The target was a DUF2511 domain-containing protein from Morganella. Its binding site lay across several strands and the adjoining loops, a surface that mixed hydrophobic side chains with polar groups and exposed backbone.

Target sequence, possibly one domain of the protein: MKALALIPLLLVGAAQAAPLKTISKFEFGESWPFTREEVMINCREGHALWVINPSTLMSYPLNDVAAEQAKAQKMKVTDLSVILLKRPDDAEKYRDIAPVIEAAEALCGEK

Starting nanobody (VHH): QLQLVESGGGLVQAGGSLRLSCTASGFTLAMGWFRQGPGKEREFVASIFWSDGSTYYADSVKGRFTISRDNAKNTLYLQMNSLKSEDTAVYYCAALPGFLEAGENGFVYWGKGTRVTVSS

Predicted structure:
């Protein structure tokens, strides 16, 4: 008597912190906006997007959702501009972070 | 509140070794070591990210210091080899918690420090 036991797949609900990902100047090329060569990005609950400087462990909000969540919890939030490069054609403006926001948003769908 | 307890500091001869430990009271995304020598500003030494184990080192310690972790004990280590007099400092554990929490300098929590003295 050969019984093939179908083991039910238990979906273990993972209470996950959002995934972390290292991104680099090499990966982004000329679109890289940071004064550092590597940072980490993550997506937290509610599509709150963050960047983390691995040398200081400081984290900075990438979008309004992250900034509003930090404000609601009365968190001290350091201005992202302290780690941003100036635009080569306009030193009054910081480089565009849209490519970084897109990369961080991609993490929100990973599970 | 996340709490960090350092240990392992002491007096050691130049060329010797010492291992620092830091135990966290809860989950962290990343932990690291910083140090402040006499008359100097606090500087980065090394960090490790908990999820993927990525490590980062200051140039001054590369090849001599090794950062590591024990997930089961929520403990961070710093193995310091080939110590030099320039390594004399108070060493601080720092942690980035796993959830949004208020802390000094944004999300970062600091230990009270452990002193390392390297005699020549």
């Amino acid at each position: 008597m050969k019984a093939l036991a179908l083991i039910p797949l238990l979906l273990v609900g993972a209470a996950q912190a959002a995934p972390l990902k290292t991104i680099s100047k090499f990966e982004f090329g000329e679109s890289w906006p940071f004064t550092r060569e590597e940072v980490m990005i993550n997506c937290r609950e509610g599509h709150a997007l963050w960047v983390i400087n691995p040398s200081t462990l400081m984290s900075y909000p990438l979008n309004d959702v992250a900034a509003e969540q930090a404000k609601a919890q009365k968190m001290k939030v350091t201005d992202l501009s302290v780690i941003l490069l100036k635009r080569p054609d306009d030193a009054e403006k910081y480089r565009d972070i849209a490519p970084v926001i897109e990369a961080a948003e991609a993490l929100c769908g990973e599970k | 509140q996340l709490q960090l307890v350092e240990s392992g500091g002491g007096l050691v001869q130049a060329g010797g070794s010492l291992r620092l430990s830091c135990t966290a009271s809860g989950f962290t995304l990343a932990m690291g070591w910083f140090r402040q020598g006499p008359g100097k500003e606090r500087e980065f030494v090394a960090s490790i990210f908990w999820s993927d184990g990525s490590t980062y080192y200051a140039d001054s310690v590369k090849g001599r210091f090794t950062i590591s972790r024990d997930n089961a004990k929520n403990t961070l280590y710093l193995q310091m080899n080939s110590l030099k007099s320039e390594d004399t400092a108070v060493y601080y554990c720092a942690a980035l918690p796993g959830f949004l929490e208020a802390g000094e300098n944004g999300f970062v929590y600091w230990g009270k420090g452990t002193r390392v003295t390297v005699s020549s």

All structures and binding outcomes were computed, and they describe the quality of modelled interfaces that were not tested experimentally. Residues are numbered sequentially along each chain, without an antibody numbering scheme.

In the starting model, binder Phe34 and Phe44 rested on target Thr56 and Ser55, while binder Ser47, Phe49 and Tyr56 gathered around target Pro54. The third complementarity-determining region (CDR3) covered target Arg44, Trp50, Ile52, Leu57 to Ser59, and Met75. Each design was made from, and compared with, the best so far, termed the incumbent.

## Design 1

G32I, at the end of CDR1, and V108F, in CDR3, were together predicted to weaken binding. Binder Gly32 had grazed target Leu57, and binder Val108 had rested on Leu57 and Met58. No reliable pose emerged, so crowding by the larger side chains remained only a possibility.

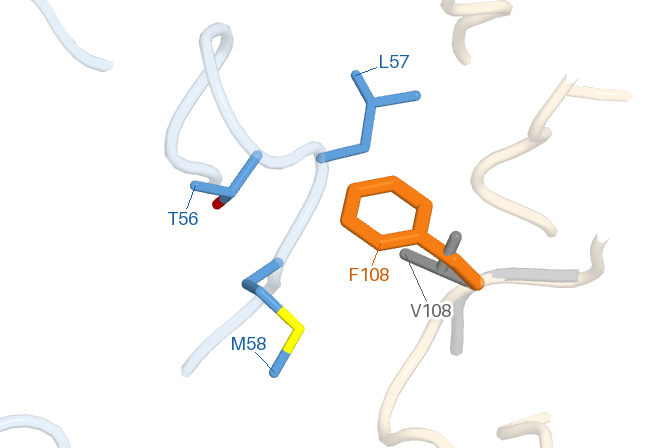
V108F overlaid on the earlier pose near target Thr56, Leu57 and Met58, with the old side chain gray, the new one orange and target residues blue. Here and below, any dashes link polar atoms that lie close in one sampled model; the description keeps to bonds found in a majority of the models.

## Design 2

The calculation disfavored A94V with F107N, at opposite ends of CDR3. Binder Ala94 had lightly touched target Leu57, while binder Phe107 had lain against target Trp50, Ser59 and Met75. The variant could not be placed with confidence, leaving its contacts unknown.

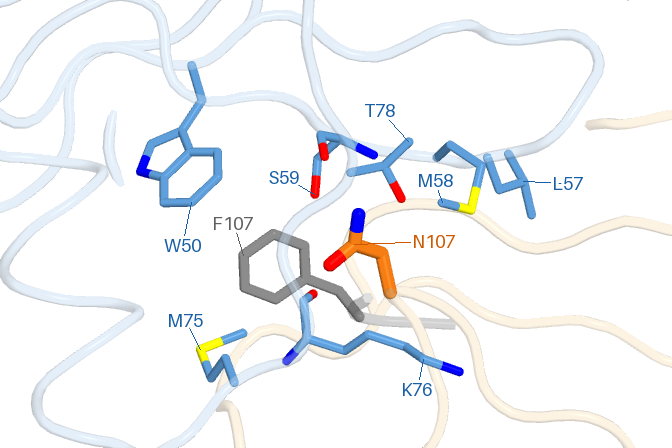
F107N overlaid on the earlier pose near target Trp50, Ser59 and Met75.

## Design 3

Two aromatic changes in CDR3, A94W and E101Y, were expected to give a weaker binder. The original residues had made marginal contacts, alanine with target Leu57 and glutamate with target Gln73 and Met75. Without a dependable pose, the loss could not be traced to either ring.

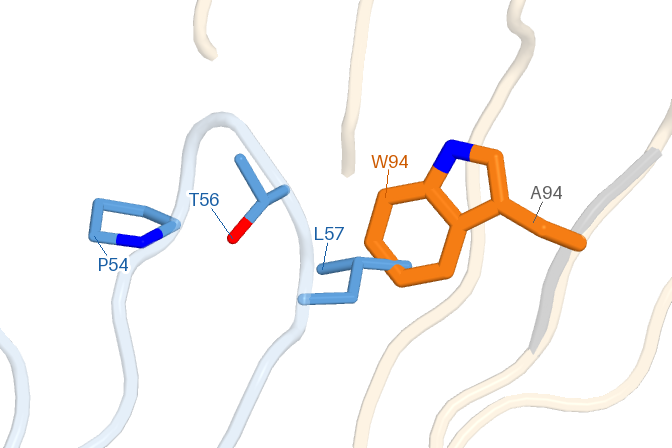
A94W overlaid on the earlier pose near target Pro54, Thr56 and Leu57.

## Design 4

Y56N, just beyond CDR2, and V108N were predicted to destabilize the complex. Binder Tyr56 had hydrogen-bonded to target Thr22 and leaned on Pro54, and binder Val108 had covered target Leu57 and Met58. Asparagines may have failed to replace that packing, although the pose was too uncertain to tell.

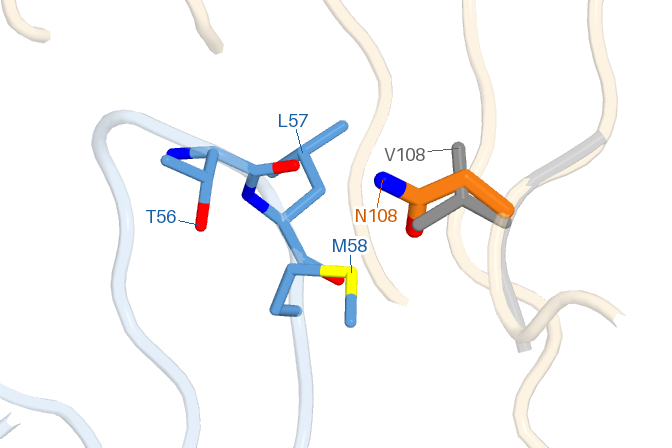
V108N overlaid on the earlier pose near target Leu57 and Met58.

## Design 5

With S47D, just before CDR2, and V108G, the nanobody was predicted to bind more weakly. The changes removed a hydroxyl bonded to the backbone of target Pro54 and the side chain covering target Leu57 and Met58. No trustworthy pose was found, and the starting design remained the incumbent.

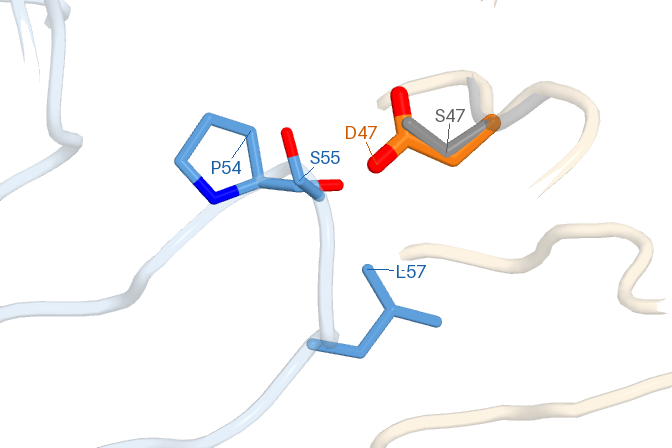
S47D overlaid on the earlier pose near target Pro54, Ser55 and Leu57.

## Design 6

The design carrying Y56R and the CDR3 change L96N was predicted to bind far more tightly and became the incumbent. Binder Arg56 kept the tyrosine's contacts with target Thr22 and Pro54 and added a salt bridge to target Glu38. Where binder Leu96 had rested on target Ile52, asparagine hydrogen-bonded to target Ser59 and the Leu57 backbone. The pose shifted, and binder Trp50 met target Ala14. Both changes paired with available polar groups, a plausible source of the gain, but neither was tested alone.

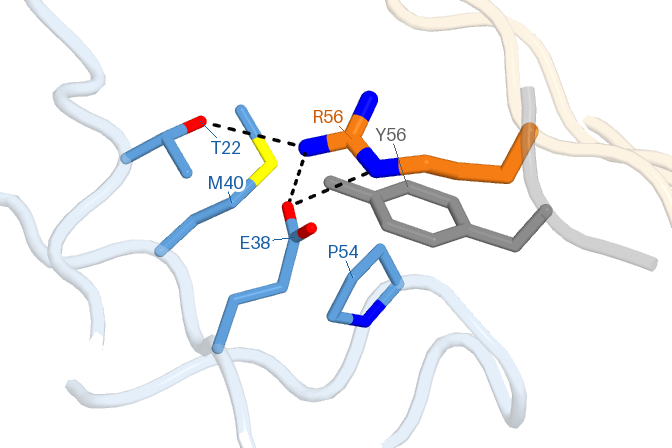
Y56R with target Thr22, Glu38, Met40 and Pro54.

## Design 7

F107N alone was predicted to stabilize the complex and was carried forward. The binder's phenylalanine had contacted target Trp50, Ser59, Met75 and Val77. Asparagine retained Ser59 and Met75 and added a hydrogen bond to the Ser59 backbone. That bond apparently outweighed the reduced packing and the loss of binder Trp50's contact with target Ala14. The result of design 2 may therefore have reflected A94V or the earlier background.

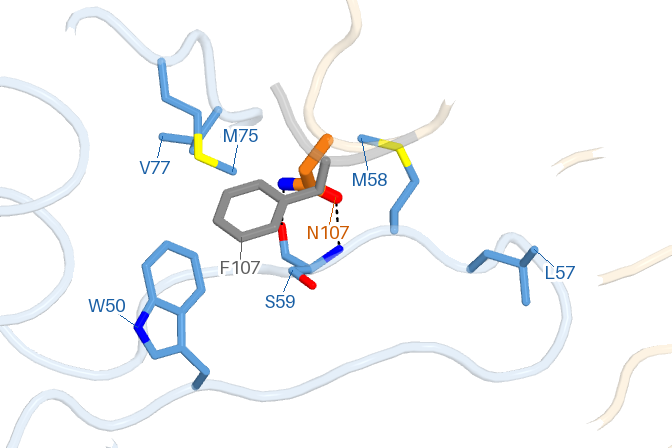
F107N with target Trp50, Ser59, Met75 and Val77.

## Design 8

S47R was strongly disfavored by the calculation. Binder Arg47 formed a salt bridge with target Glu38 but gave up serine's bond to the target Pro54 backbone. Binder Arg56 also lost target Thr22 and Pro54, and binder Phe49 lost target Ile52. The long side chain probably disturbed its neighbours more than one salt bridge could repay.

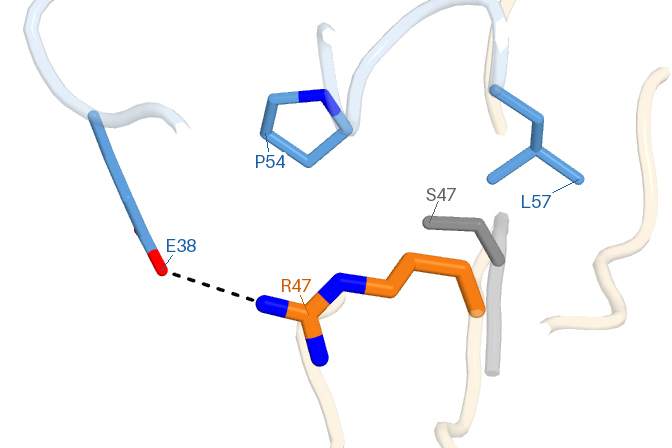
S47R with target Glu38, Pro54 and Leu57.

## Design 9

A94V alone was expected to yield a weaker binder. Valine made fuller contact with target Leu57 than alanine had, and binder Phe49 also reached that residue, but binder Phe34 lost target Ser55 and Leu57. Extra bulk here seemed to displace existing framework packing, consistent with designs 2 and 3.

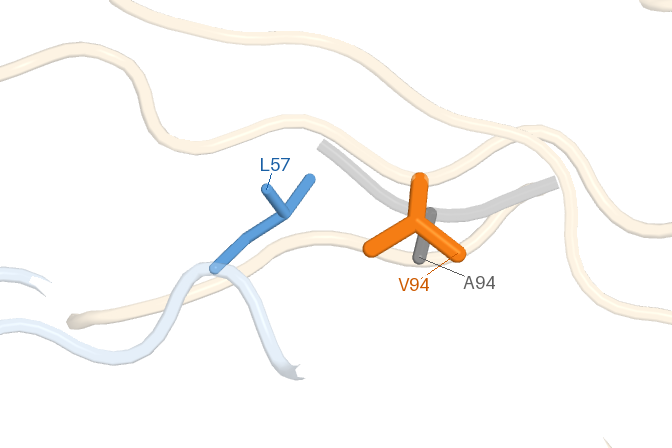
A94V with target Leu57.

## Design 10

Combining S51M, in CDR2, with N107Q weakened predicted binding. Binder Ser51 had brushed target Leu20, and methionine merely brushed Pro19 instead. Binder Gln107 preserved asparagine's contacts and added target Met58, while binder Leu29 lost target Leu20. These small differences did not clearly explain the outcome.

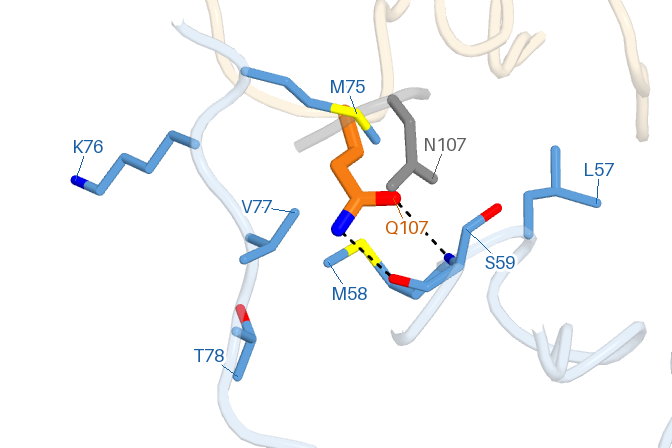
N107Q with target Met58, Ser59 and Met75.

## Design 11

L29K, in CDR1, and N96T were predicted to destabilize the complex greatly. Neither new residue held a steady contact, so leucine's packing against target Leu20 and asparagine's bonds to target Leu57 and Ser59 disappeared. The pose moved, and binder Asn107 also lost target Ser59. New packing by binder Phe49 and Phe99 evidently did not compensate.

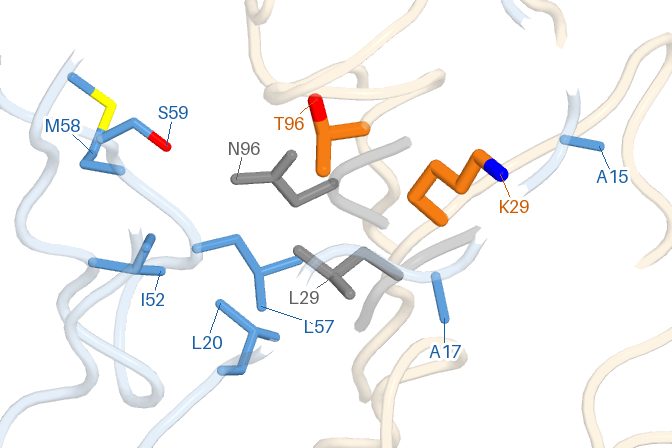
N96T and L29K with target Leu20, Ile52, Leu57 and Ser59.

## Design 12

The N96S variant was predicted to bind more weakly. Serine only skimmed target Leu57 and Ser59, both of which had hydrogen-bonded to asparagine. This isolated change suggested that the position needed the reach of an amide, with its separate donor and acceptor, and that polarity alone was insufficient.

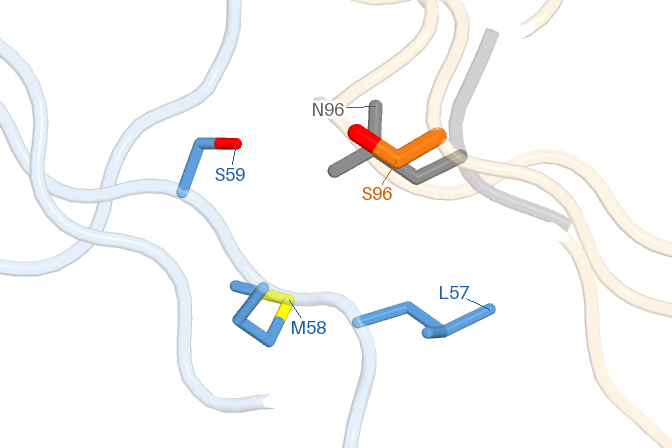
N96S with target Leu57, Met58 and Ser59.

## Design 13

F49N and S54F, both in CDR2, were expected to make a much stronger binder, and the design became the incumbent. Binder Phe49 had covered target Leu20, Met40, Ile52 and Pro54. Asparagine kept the first two and hydrogen-bonded to target Thr22 and the Leu20 backbone. Binder Phe54 lay against target Thr22 and Glu38, whereas serine had scarcely reached Met40.

Binder Ser51 and Asp52 also gained hydrogen bonds, to target Leu20 and Thr22 respectively. This network plausibly outweighed the losses, which included the bonds from binder Arg56 to target Thr22 and from binder Asn107 to the target Ser59 backbone. The two changes' contributions were not separated.

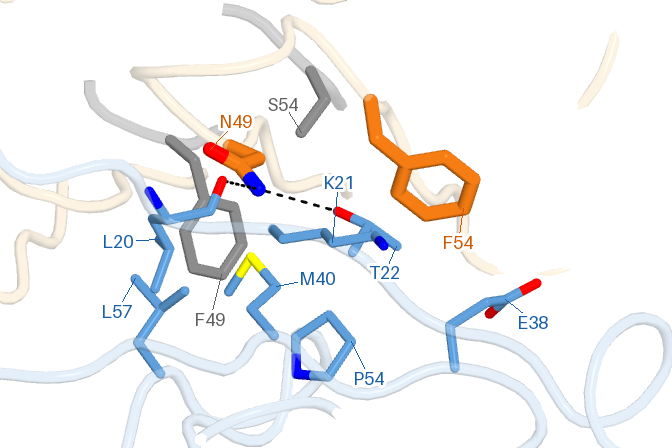
F49N and S54F with target Leu20, Thr22, Glu38 and Met40.

## Design 14

The calculation heavily disfavored G32I with E101Y. Unlike glycine, isoleucine pressed against target Ser55, Thr56 and Leu57, and binder Phe34 lost those same residues. Binder Tyr101 remained as peripheral to target Gln73 and Met75 as glutamate had been. Displacement of Phe34 was a likely cause, echoing design 9, though a tyrosine effect could not be excluded.

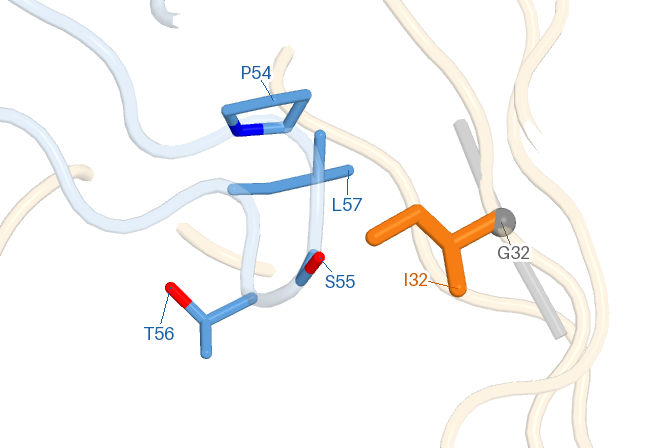
G32I with target Ser55, Thr56 and Leu57.

## Design 15

Much weaker binding was predicted for N49V with S51W. Binder Val49 still contacted target Leu20 and Met40 but could not make asparagine's hydrogen bonds. Binder Trp51 exchanged serine's bond to the target Leu20 backbone for packing on target Ala17 to Pro19, and CDR3 lost contacts with target Ile52 and Lys74. Hydrophobic contact appeared to be a poor substitute for the polar network.

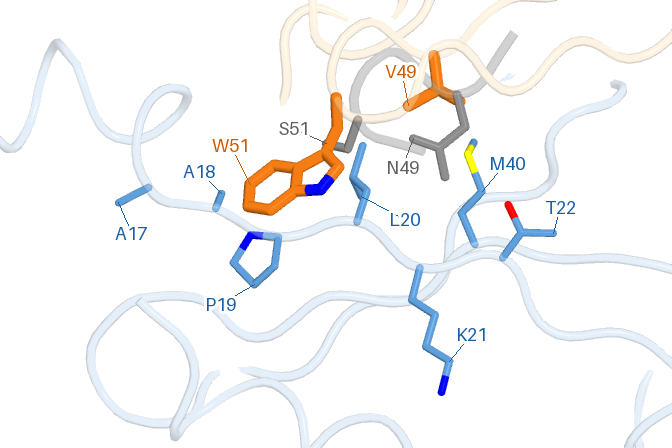
S51W and N49V with target Ala17 to Thr22 and Met40.

## Design 16

D52W, in CDR2, and F99S, in CDR3, were predicted to destabilize the complex markedly. Binder Asp52 had bonded to the side chain and backbone of target Thr22. Tryptophan instead bonded to the target Leu20 backbone, which binder Asn49 released. Position 99 stayed marginal near target Arg44, so disruption of CDR2 was the likelier, though unproven, explanation.

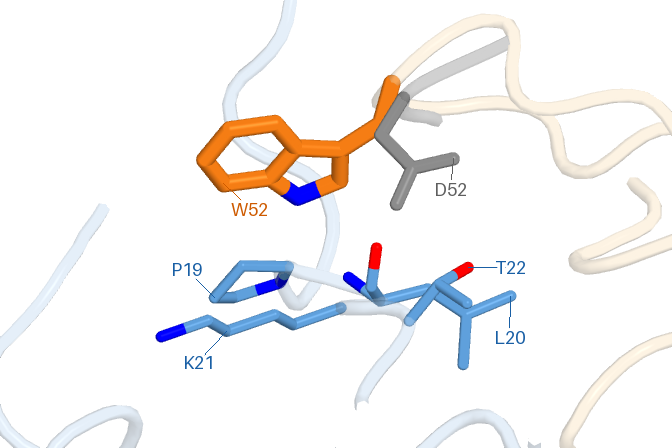
D52W with target Pro19, Leu20, Lys21 and Thr22.

## Design 17

F54L with the CDR3 change A102V was expected to produce a weaker binder. Leucine kept target Thr22 but lost Glu38. Binder Ala102 had rested on target Lys74, whereas valine only grazed Gln73, and binder Gly103 lost its backbone bonds to target Lys74 and Lys76. Either loss could have contributed.

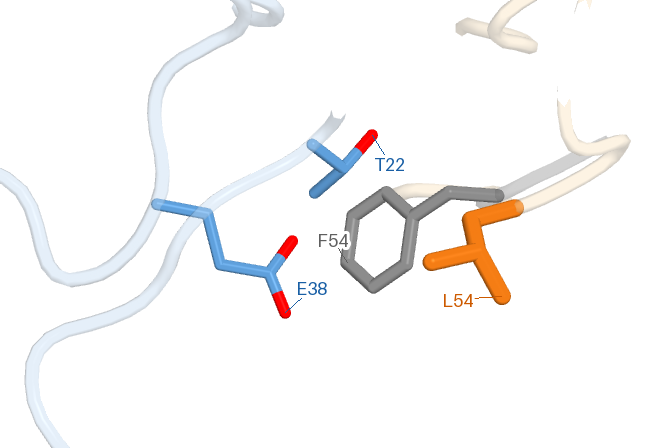
F54L with target Thr22 and Glu38.

## Final design and target preferences

Design 13 was the best overall. It carried F49N, S54F, Y56R, L96N and F107N, had a confidently modelled interface, and was predicted to bind far more tightly than the starting nanobody.

Final sequence: QLQLVESGGGLVQAGGSLRLSCTASGFTLAMGWFRQGPGKEREFVASINWSDGFTRYADSVKGRFTISRDNAKNTLYLQMNSLKSEDTAVYYCAANPGFLEAGENGNVYWGKGTRVTVSS

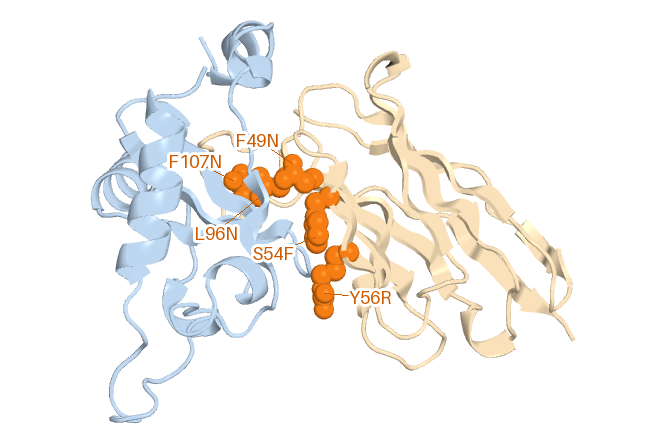
The final complex, with the target pale blue, the binder pale orange and side chains that differ from the start as orange spheres.

The predictions favored compact polar side chains facing two stretches of the target. Binder Asn49, Ser51 and Asp52 hydrogen-bonded along target Leu20 and Thr22, while binder Asn96 and Asn107 engaged the stretch from target Leu57 to Ser59. Near target Glu38, the favored binder placed an aromatic ring at position 54 and arginine at 56, with a small serine at 47 bonded to the target Pro54 backbone. It retained hydrophobic packing through Leu29, Phe34 and Val108, and backbone pairing between its Gly103 and target Lys74 and Lys76.

The calculations disfavored added bulk at binder position 94, arginine at 47 and serine at 96. Paired changes also argued, less directly, against enlarging positions 32 or 102 and against making the polar CDR2 residues hydrophobic. New contacts were generally disfavored when they came at the expense of Phe34 packing or the CDR2 hydrogen bonds.